# Fitting a minibinder to a Ruminococcus DUF6985 protein

A tryptophan on a loop is the most distinctive residue of this site, which also includes aromatic side chains and acidic loops. The target is a DUF6985 domain-containing protein from Ruminococcus, possibly a single domain of it.

Target sequence: MSLINKLDVDENGCWSEGTFESKSLYKGKMRTVLFSEDSAAGEYAEKCVAHYNGLSDKPEMCEAIQQGLEKFFLYMYDAWGEMDIYDDIADSLEPVMEGYKSGKKLVSYLSDPTLYVYPNDGHEDEIGYTIEWECPWEPEHQCLIVIRGDEVRYVGTSDGLDPWCGDDEYYCIWDDED

Starting minibinder, 77 residues: MRELIEELEEKIRNSNPTDIVEALFETAIELLEAGAPRPDIVYELGRLAAEAGEMSARNARFIAGHIVRTAFRELRQ

This is the structural model for those sequences.
Amino acid sequence: MSLINKLDVDENGCWSEGTFESKSLYKGKMRTVLFSEDSAAGEYAEKCVAHYNGLSDKPEMCEAIQQGLEKFFLYMYDAWGEMDIYDDIADSLEPVMEGYKSGKKLVSYLSDPTLYVYPNDGHEDEIGYTIEWECPWEPEHQCLIVIRGDEVRYVGTSDGLDPWCGDDEYYCIWDDED
Amino acid sequence: MRELIEELEEKIRNSNPTDIVEALFETAIELLEAGAPRPDIVYELGRLAAEAGEMSARNARFIAGHIVRTAFRELRQ
């Protein structure tokens, strides 16, 4: 059964775009973008979308996502509080902090997601995708979540990472406790 | 970073579509070598690609991310 509604190839042949019904971290119509020229890539994208829609049934991954978002949000909240322009962003940040303290999931404050699929030659059985979100605590650089298999590889700014990067490429500045 | 972005803007204004991706890649290399943060590079390159009208804003951001990742890996070799 196809989950993706119509995969249109860009006229330059470098990627395909489609939509699907998101039933997981985000509820509703969601975009997917497949970066591949390979004719078999649509089947791979279907596997990635199915995995994404199953995330609600994977509590360890959901917890890893929440922990990553906590580090990201709390770092940015503190950083904005130290800047002269806090008043400009306070309307975006304070509702998130209030919700976080009351137990709401931080992912619920992210919006407008796109699921990006990166087929991996010779690894067709290995799930790899990213999710990019508009982010109220980082409006310029957004939020990126990187998924490989059943592992959350990265939660941070959208800086060009994919599931197949080396382990040292998934650096987040807030992981430096010193 | 400003000088390199201004040079890229001029190249894009005077380039055909196929040359724009190459210009973005060359500029990504230069910005990484200059020590610019990767998120800032992705943001600026995505903005410029979208302004050039070659692709949607979402696809421009995706392509810029890919370009910056590829540039980063090339410099690390």
């Amino acid at each position: 059964m196809s989950l993706i509604n119509k995969l249109d190839v860009d006229e330059n042949g470098c990627w395909s775009e489609g939509t699907f019904e998101s039933k997981s971290l985000y509820k509703g119509k969601m975009r997917t973008v497949l970066f591949s020229e390979d004719s078999a890539a649509g089947e791979y994208a279907e596997k990635c979308v199915a995995h994404y829609n199953g995330l609600s049934d994977k509590p360890e991954m959901c917890e890893a996502i929440q922990q990553g978002l906590e580090k990201f949000f709390l770092y940015m909240y503190d950083a904005w509080g130290e800047m002269d322009i806090y008043d400009d962003i306070a309307d975006s940040l304070e509702p998130v902090m209030e919700g976080y303290k009351s137990g709401k999931k931080l992912v619920s404050y992210l919006s407008d997601p796109t699921l990006y699929v990166y087929p991996n030659d010779g690894h067709e059985d290995e799930i790899g995708y990213t999710i990019e979100w508009e982010c109220p605590w980082e409006p310029e650089h957004q939020c990126l979540i990187v998924i490989r298999g059943d592992e959350v590889r990265y939660v941070g700014t959208s800086d060009g990472l994919d599931p197949w990067c080396g382990d040292d490429e998934y650096y987040c500045i807030w992981d430096d406790e010193d | 970073m400003r000088e390199l972005i201004e040079e890229l803007e001029e190249k894009i204004r005077n380039s055909n579509p196929t040359d724009i991706v190459e210009a973005l890649f060359e500029t990504a290399i230069e910005l990484l070598e200059a020590g610019a943060p990767r998120p800032d590079i992705v943001y600026e390159l995505g903005r410029l690609a979208a302004e050039a009208g070659e692709m949607s804003a979402r696809n421009a951001r995706f392509i810029a991310g890919h370009i910056v990742r590829t540039a980063f890996r090339e410099l690390r070799q």

None of these binders has been made or assayed, so all structures and binding effects are predictions. Each round alters the running best and is compared with it. Substituted positions always belong to the binder.

## Helices 3 and 4 of the binder

What does V to L at position 42, in helix 3, do? The variant is predicted to bind worse. Neither it nor the starting design can be placed reliably on the target, so contacts cannot explain the result.

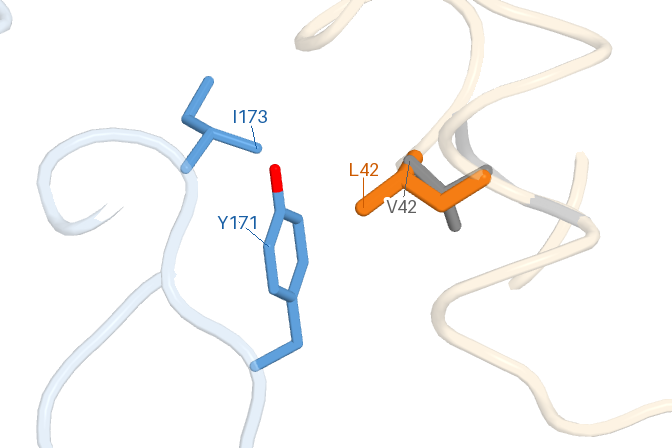
V to L at position 42, with the old binder laid onto the new pose, the old side chain gray, the new one orange, and target Y171 and I173 blue. Only one of the repeated predictions is pictured each time, with dashes for its possible hydrogen bonds; the discussion ignores those that don't recur across predictions.

How does R to Q at position 61, in helix 4, fare? It is predicted to bind worse. Glutamine removes a positive charge, but the binder's placement is uncertain with either residue.

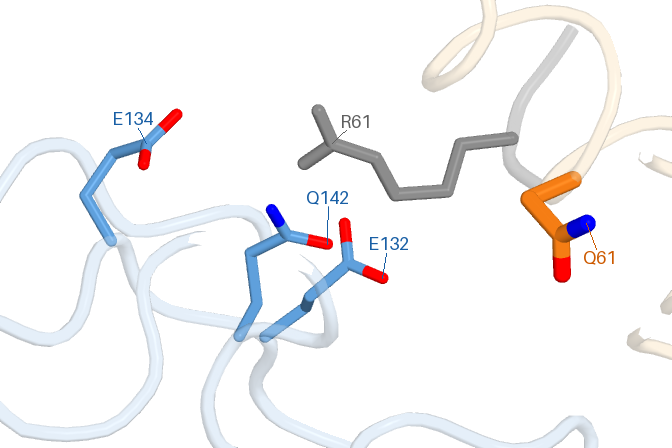
R to Q at position 61, with target E132, E134 and Q142.

And R to T at position 61? Predicted binding is again worse. The short, neutral threonine yields no dependable pose to interpret, and the starting design remains the running best.

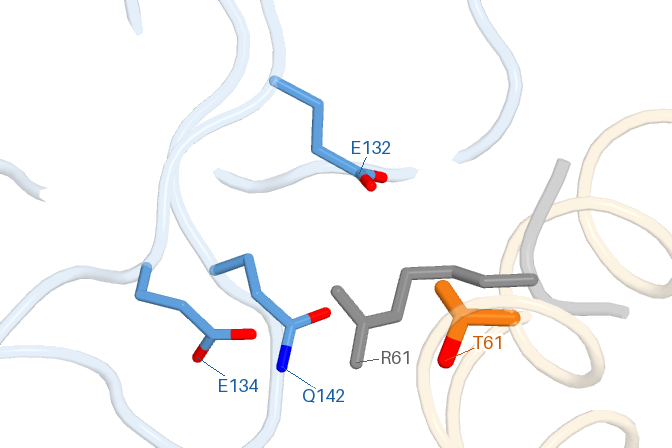
R to T at position 61, with target E132, E134 and Q142.

## Along the face of helix 4

What follows from F to T at position 62 together with H to N at position 66? This design is predicted to bind better and becomes the running best. A well-defined pose now appears. Binder T62 rests against target W15, F35 and Y116 and hydrogen bonds to target R31 and Y116, while binder N66 meets target F35. Smaller side chains may let the helix settle against this aromatic patch, though neither substitution can be credited alone.

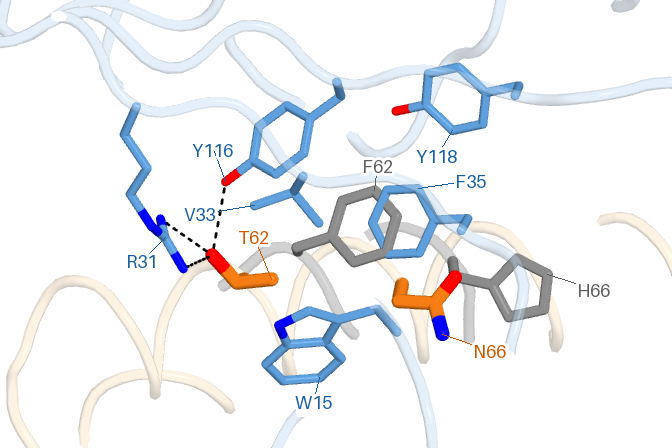
F to T at position 62 and H to N at position 66, with target W15, R31, F35 and Y116.

What about G to I at position 65? Predicted binding is better, and isoleucine is carried forward. Glycine only grazes target G160, whereas isoleucine lies against the ring of target Y116. The added nonpolar contact probably helps, and replacing a flexible glycine may also steady the helix.

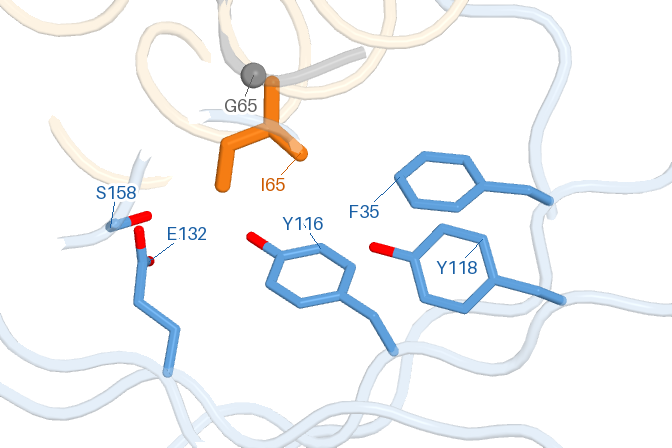
G to I at position 65, with target F35, Y116 and Y118.

How does the binder respond to R to Y at position 76? It is predicted to bind worse, so arginine stays. Arginine lies against target E169 and forms a salt bridge with it, while neutral tyrosine finds no lasting partner. Binder R38 also switches its salt bridge from target D159 to E169, and binder R61 gains a hydrogen bond to the backbone of target H141. These shifts apparently fail to compensate.

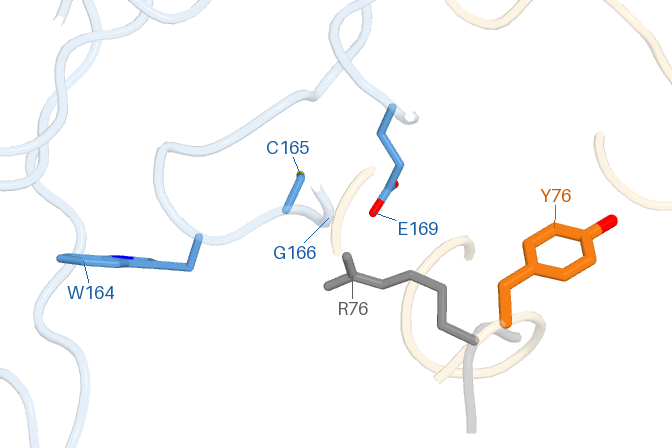
R to Y at position 76, with target W164, C165 and E169.

What if one round combines R to N at position 61 with I to W at position 65? The pair is predicted to bind far worse and is discarded. Beforehand, binder R61 touches target Q142 and forms salt bridges with target E132 and E134, and binder I65 meets target Y116. Afterward, no reliable pose remains. Lost charge pairing, crowding by tryptophan, or both could be responsible.

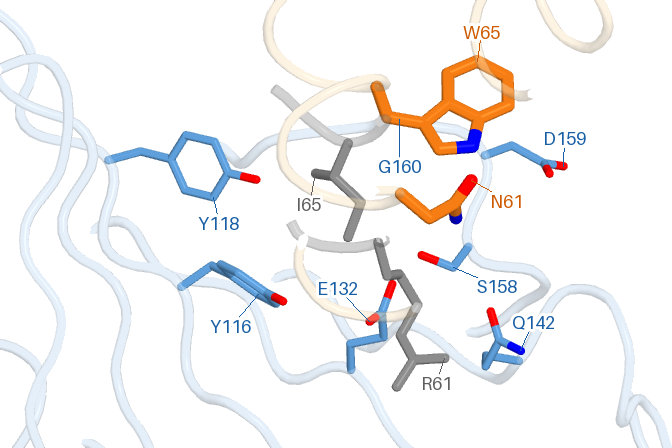
R to N at position 61 and I to W at position 65, with target Y116, Y118, E132 and Q142.

What comes of I to A at position 63? Alanine is predicted to bind better and joins the running best. Both side chains touch target W15. With the smaller one, binder N59 also reaches that ring and hydrogen bonds to target D10, although binder R61 loses its packing against target E132. Less bulk may let the helix fit more comfortably beside the tryptophan.

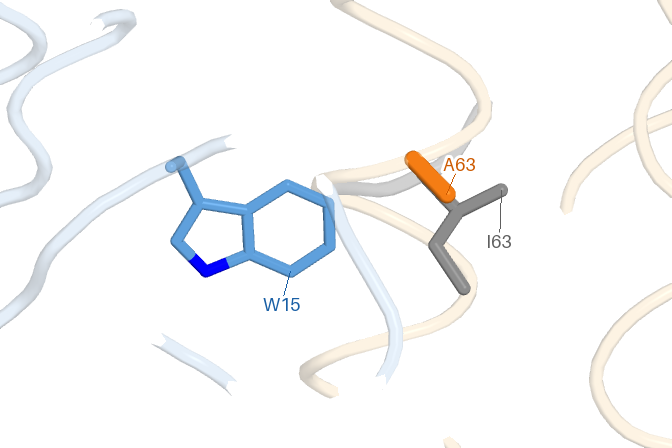
I to A at position 63, with target W15.

## The target's D159 loop and strands

In this background, what does V to L at position 42 do? The design is now predicted to bind better, and leucine is kept. Both residues contact target D159. Meanwhile binder R38 loses contact with target L161, and binder N59 with target D10 and W15, so the contacts do not explain the gain. The contrast with the first round suggests that a substitution's value depends on the rest of the interface.

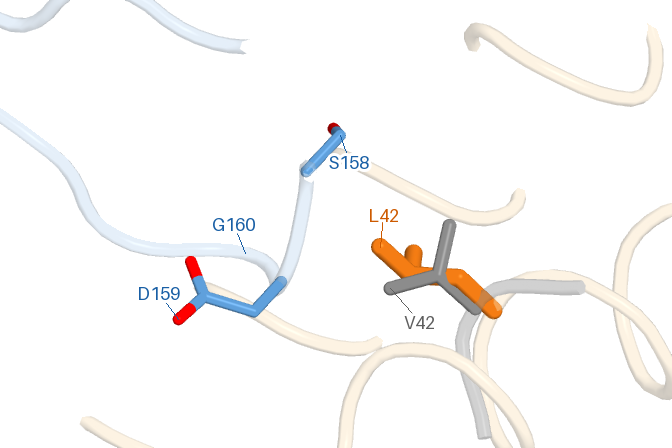
V to L at position 42, with target S158, D159 and G160.

What is the effect of R to F at position 58, in helix 4? Better binding is predicted, making this the running best. Arginine sits against target R31, bringing like charges together. Phenylalanine keeps that contact without the charge and extends across target V33 and T114 in the strands.

Binder N59 also returns to target W15, and binder R69 forms a salt bridge with target D162, while binder T62 gives up its hydrogen bonds to target R31 and Y116. Less repulsion and broader packing plausibly outweigh that loss.

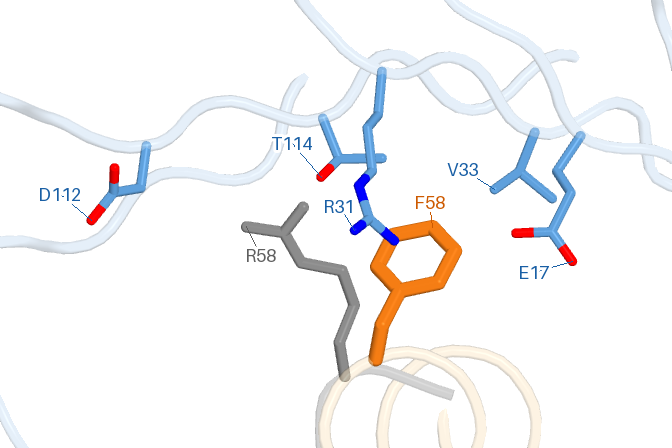
R to F at position 58, with target R31, V33 and T114.

How does L to F at position 42 compare? It is predicted to bind far worse, and leucine stays. The ring touches target G160 as well as D159, but binder R38 loses its salt bridge, backbone hydrogen bond and packing with target D159, pairing with target E169 instead. The bulky ring seems to displace the arginine, a cost that new contacts from binder T62 to target Y116 and binder I65 to target Y118 do not repay.

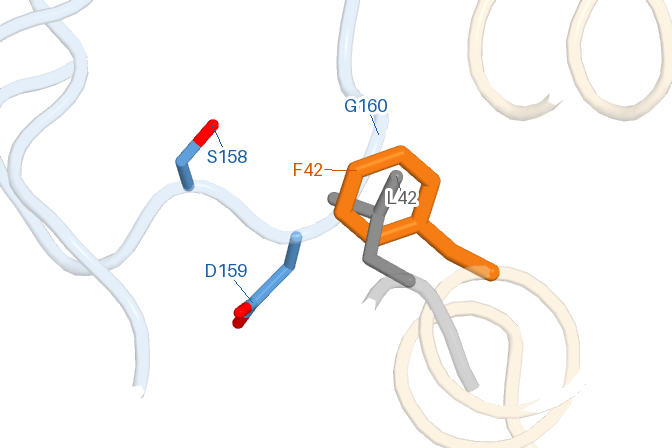
L to F at position 42, with target S158, D159 and G160.

What happens with R to E at position 38, in helix 3? Predicted binding is far worse, and the substitution is dropped. Arginine holds target D159 by both side chain and backbone, whereas the glutamate variant has no trustworthy pose. A negative charge would probably be repelled by this acidic loop.

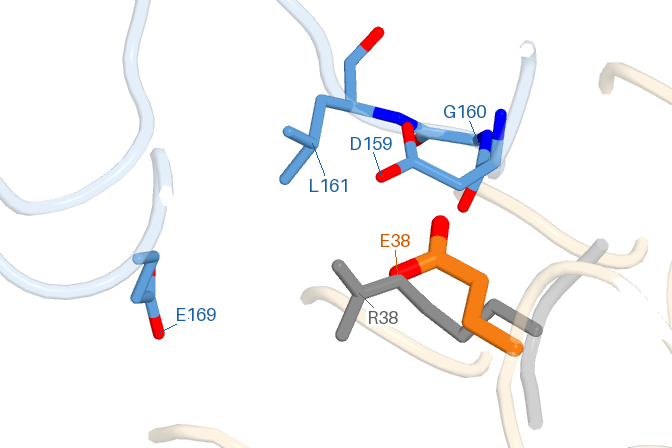
R to E at position 38, laid onto the earlier design's pose, with target D159, G160, L161 and E169.

And R to L at position 38? This too is predicted to bind far worse, so arginine remains. Again the pose becomes uncertain. Because leucine is neutral, repulsion alone cannot explain both rounds, and the likelier common cause is losing arginine's grip on target D159.

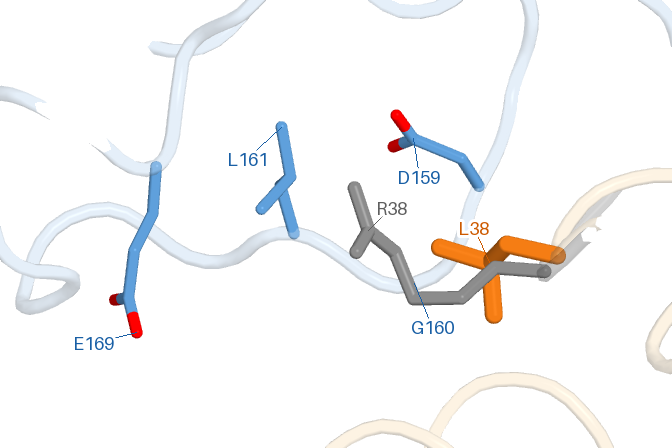
R to L at position 38, laid onto the earlier design's pose, with target D159, G160, L161 and E169.

What does the reversal, L to V at position 42, give? Valine is predicted to bind worse, and the running best keeps leucine. Both touch target D159, so the contacts offer no clear reason. Leucine may fill the space more fully than valine without disturbing binder R38 as phenylalanine does.

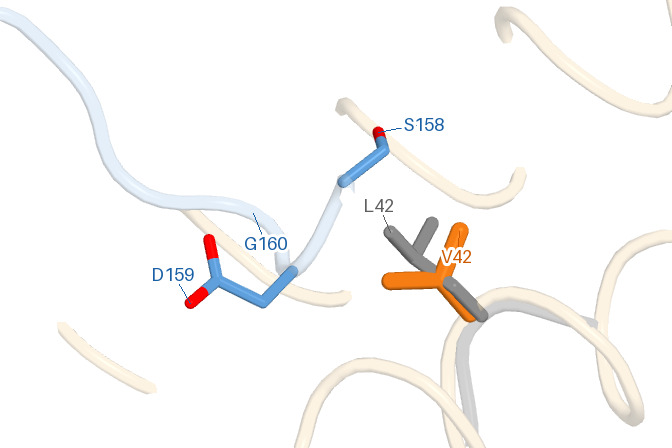
L to V at position 42, with target S158, D159 and G160.

## Around target E169 and the binder's loop

How does F to R at position 72, in helix 4, turn out? The variant is predicted to bind worse and is set aside. It trades packing against target E169 for a salt bridge with it. Binder R38 moves its hydrogen bond from the backbone of target D159 to that of E169, and binder R69 loses its salt bridge with target D162. Although binder L42 and F58 newly touch target S158 and E17, respectively, the added charge appears to disrupt more useful pairings.

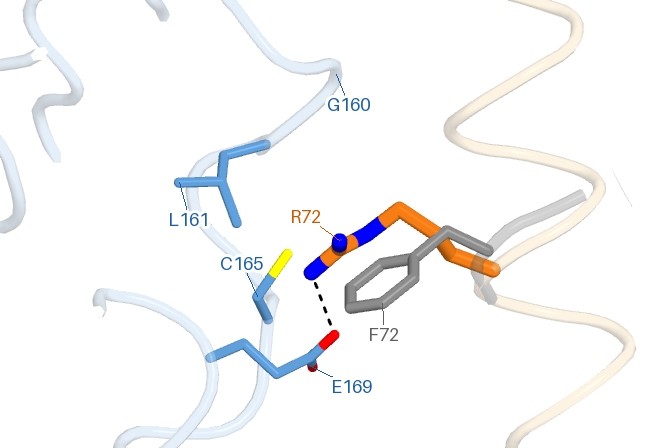
F to R at position 72, with target G160, L161, C165 and E169.

What about P to D at position 37, in a binder loop? Predicted binding is about the same, and proline is retained. Neither residue makes a persistent contact with the target, which fits the lack of effect.

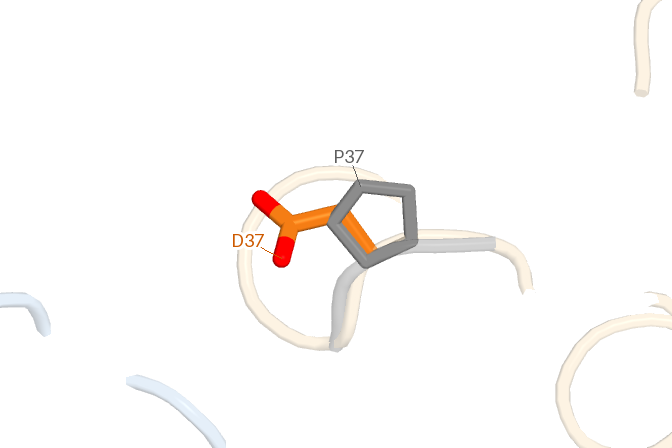
P to D at position 37, with no target residue near enough to be drawn.

## The interface as a whole

The overall best design carries L42, F58, T62, A63, I65 and N66 as its substitutions. It has a confidently modelled interface and is predicted to bind far better than the start.

Its sequence: MRELIEELEEKIRNSNPTDIVEALFETAIELLEAGAPRPDILYELGRLAAEAGEMSAFNARTAAINIVRTAFRELRQ

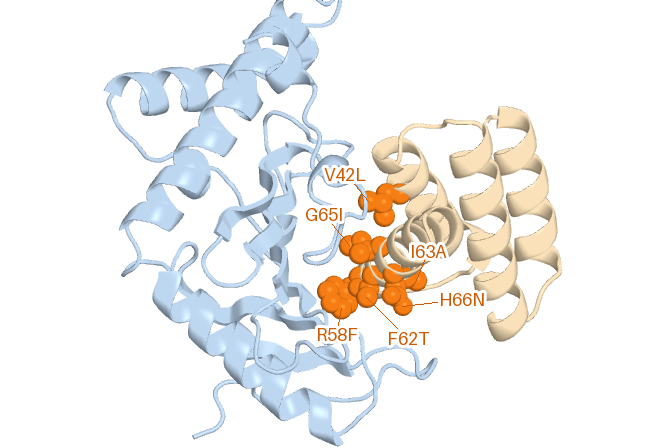
The final complex, with the target pale blue, the binder pale orange and the side chains that differ from the start as orange spheres.

The predictions favor arginines facing the target's acidic residues. The clearest case is binder R38 at target D159, followed by binder R76 at target E169. Binder R61 pairs with target E132, and binder R69 and R73 with target D162, though no round isolates their contributions in this pose.

Against the target's aromatic patch of W15, F35 and Y116, the predictions favor compact side chains at binder positions 62 and 66, judged as a pair, with alanine at 63 and nonpolar isoleucine at 65. They also favor an uncharged ring at binder position 58 beside target R31, phenylalanine at 72, and medium-sized leucine at 42.

They argue against a positive charge at binder position 58 or 72, a bulky ring at 42, asparagine at 61 combined with tryptophan at 65, and substitutions that remove binder R38 or draw it away from target D159.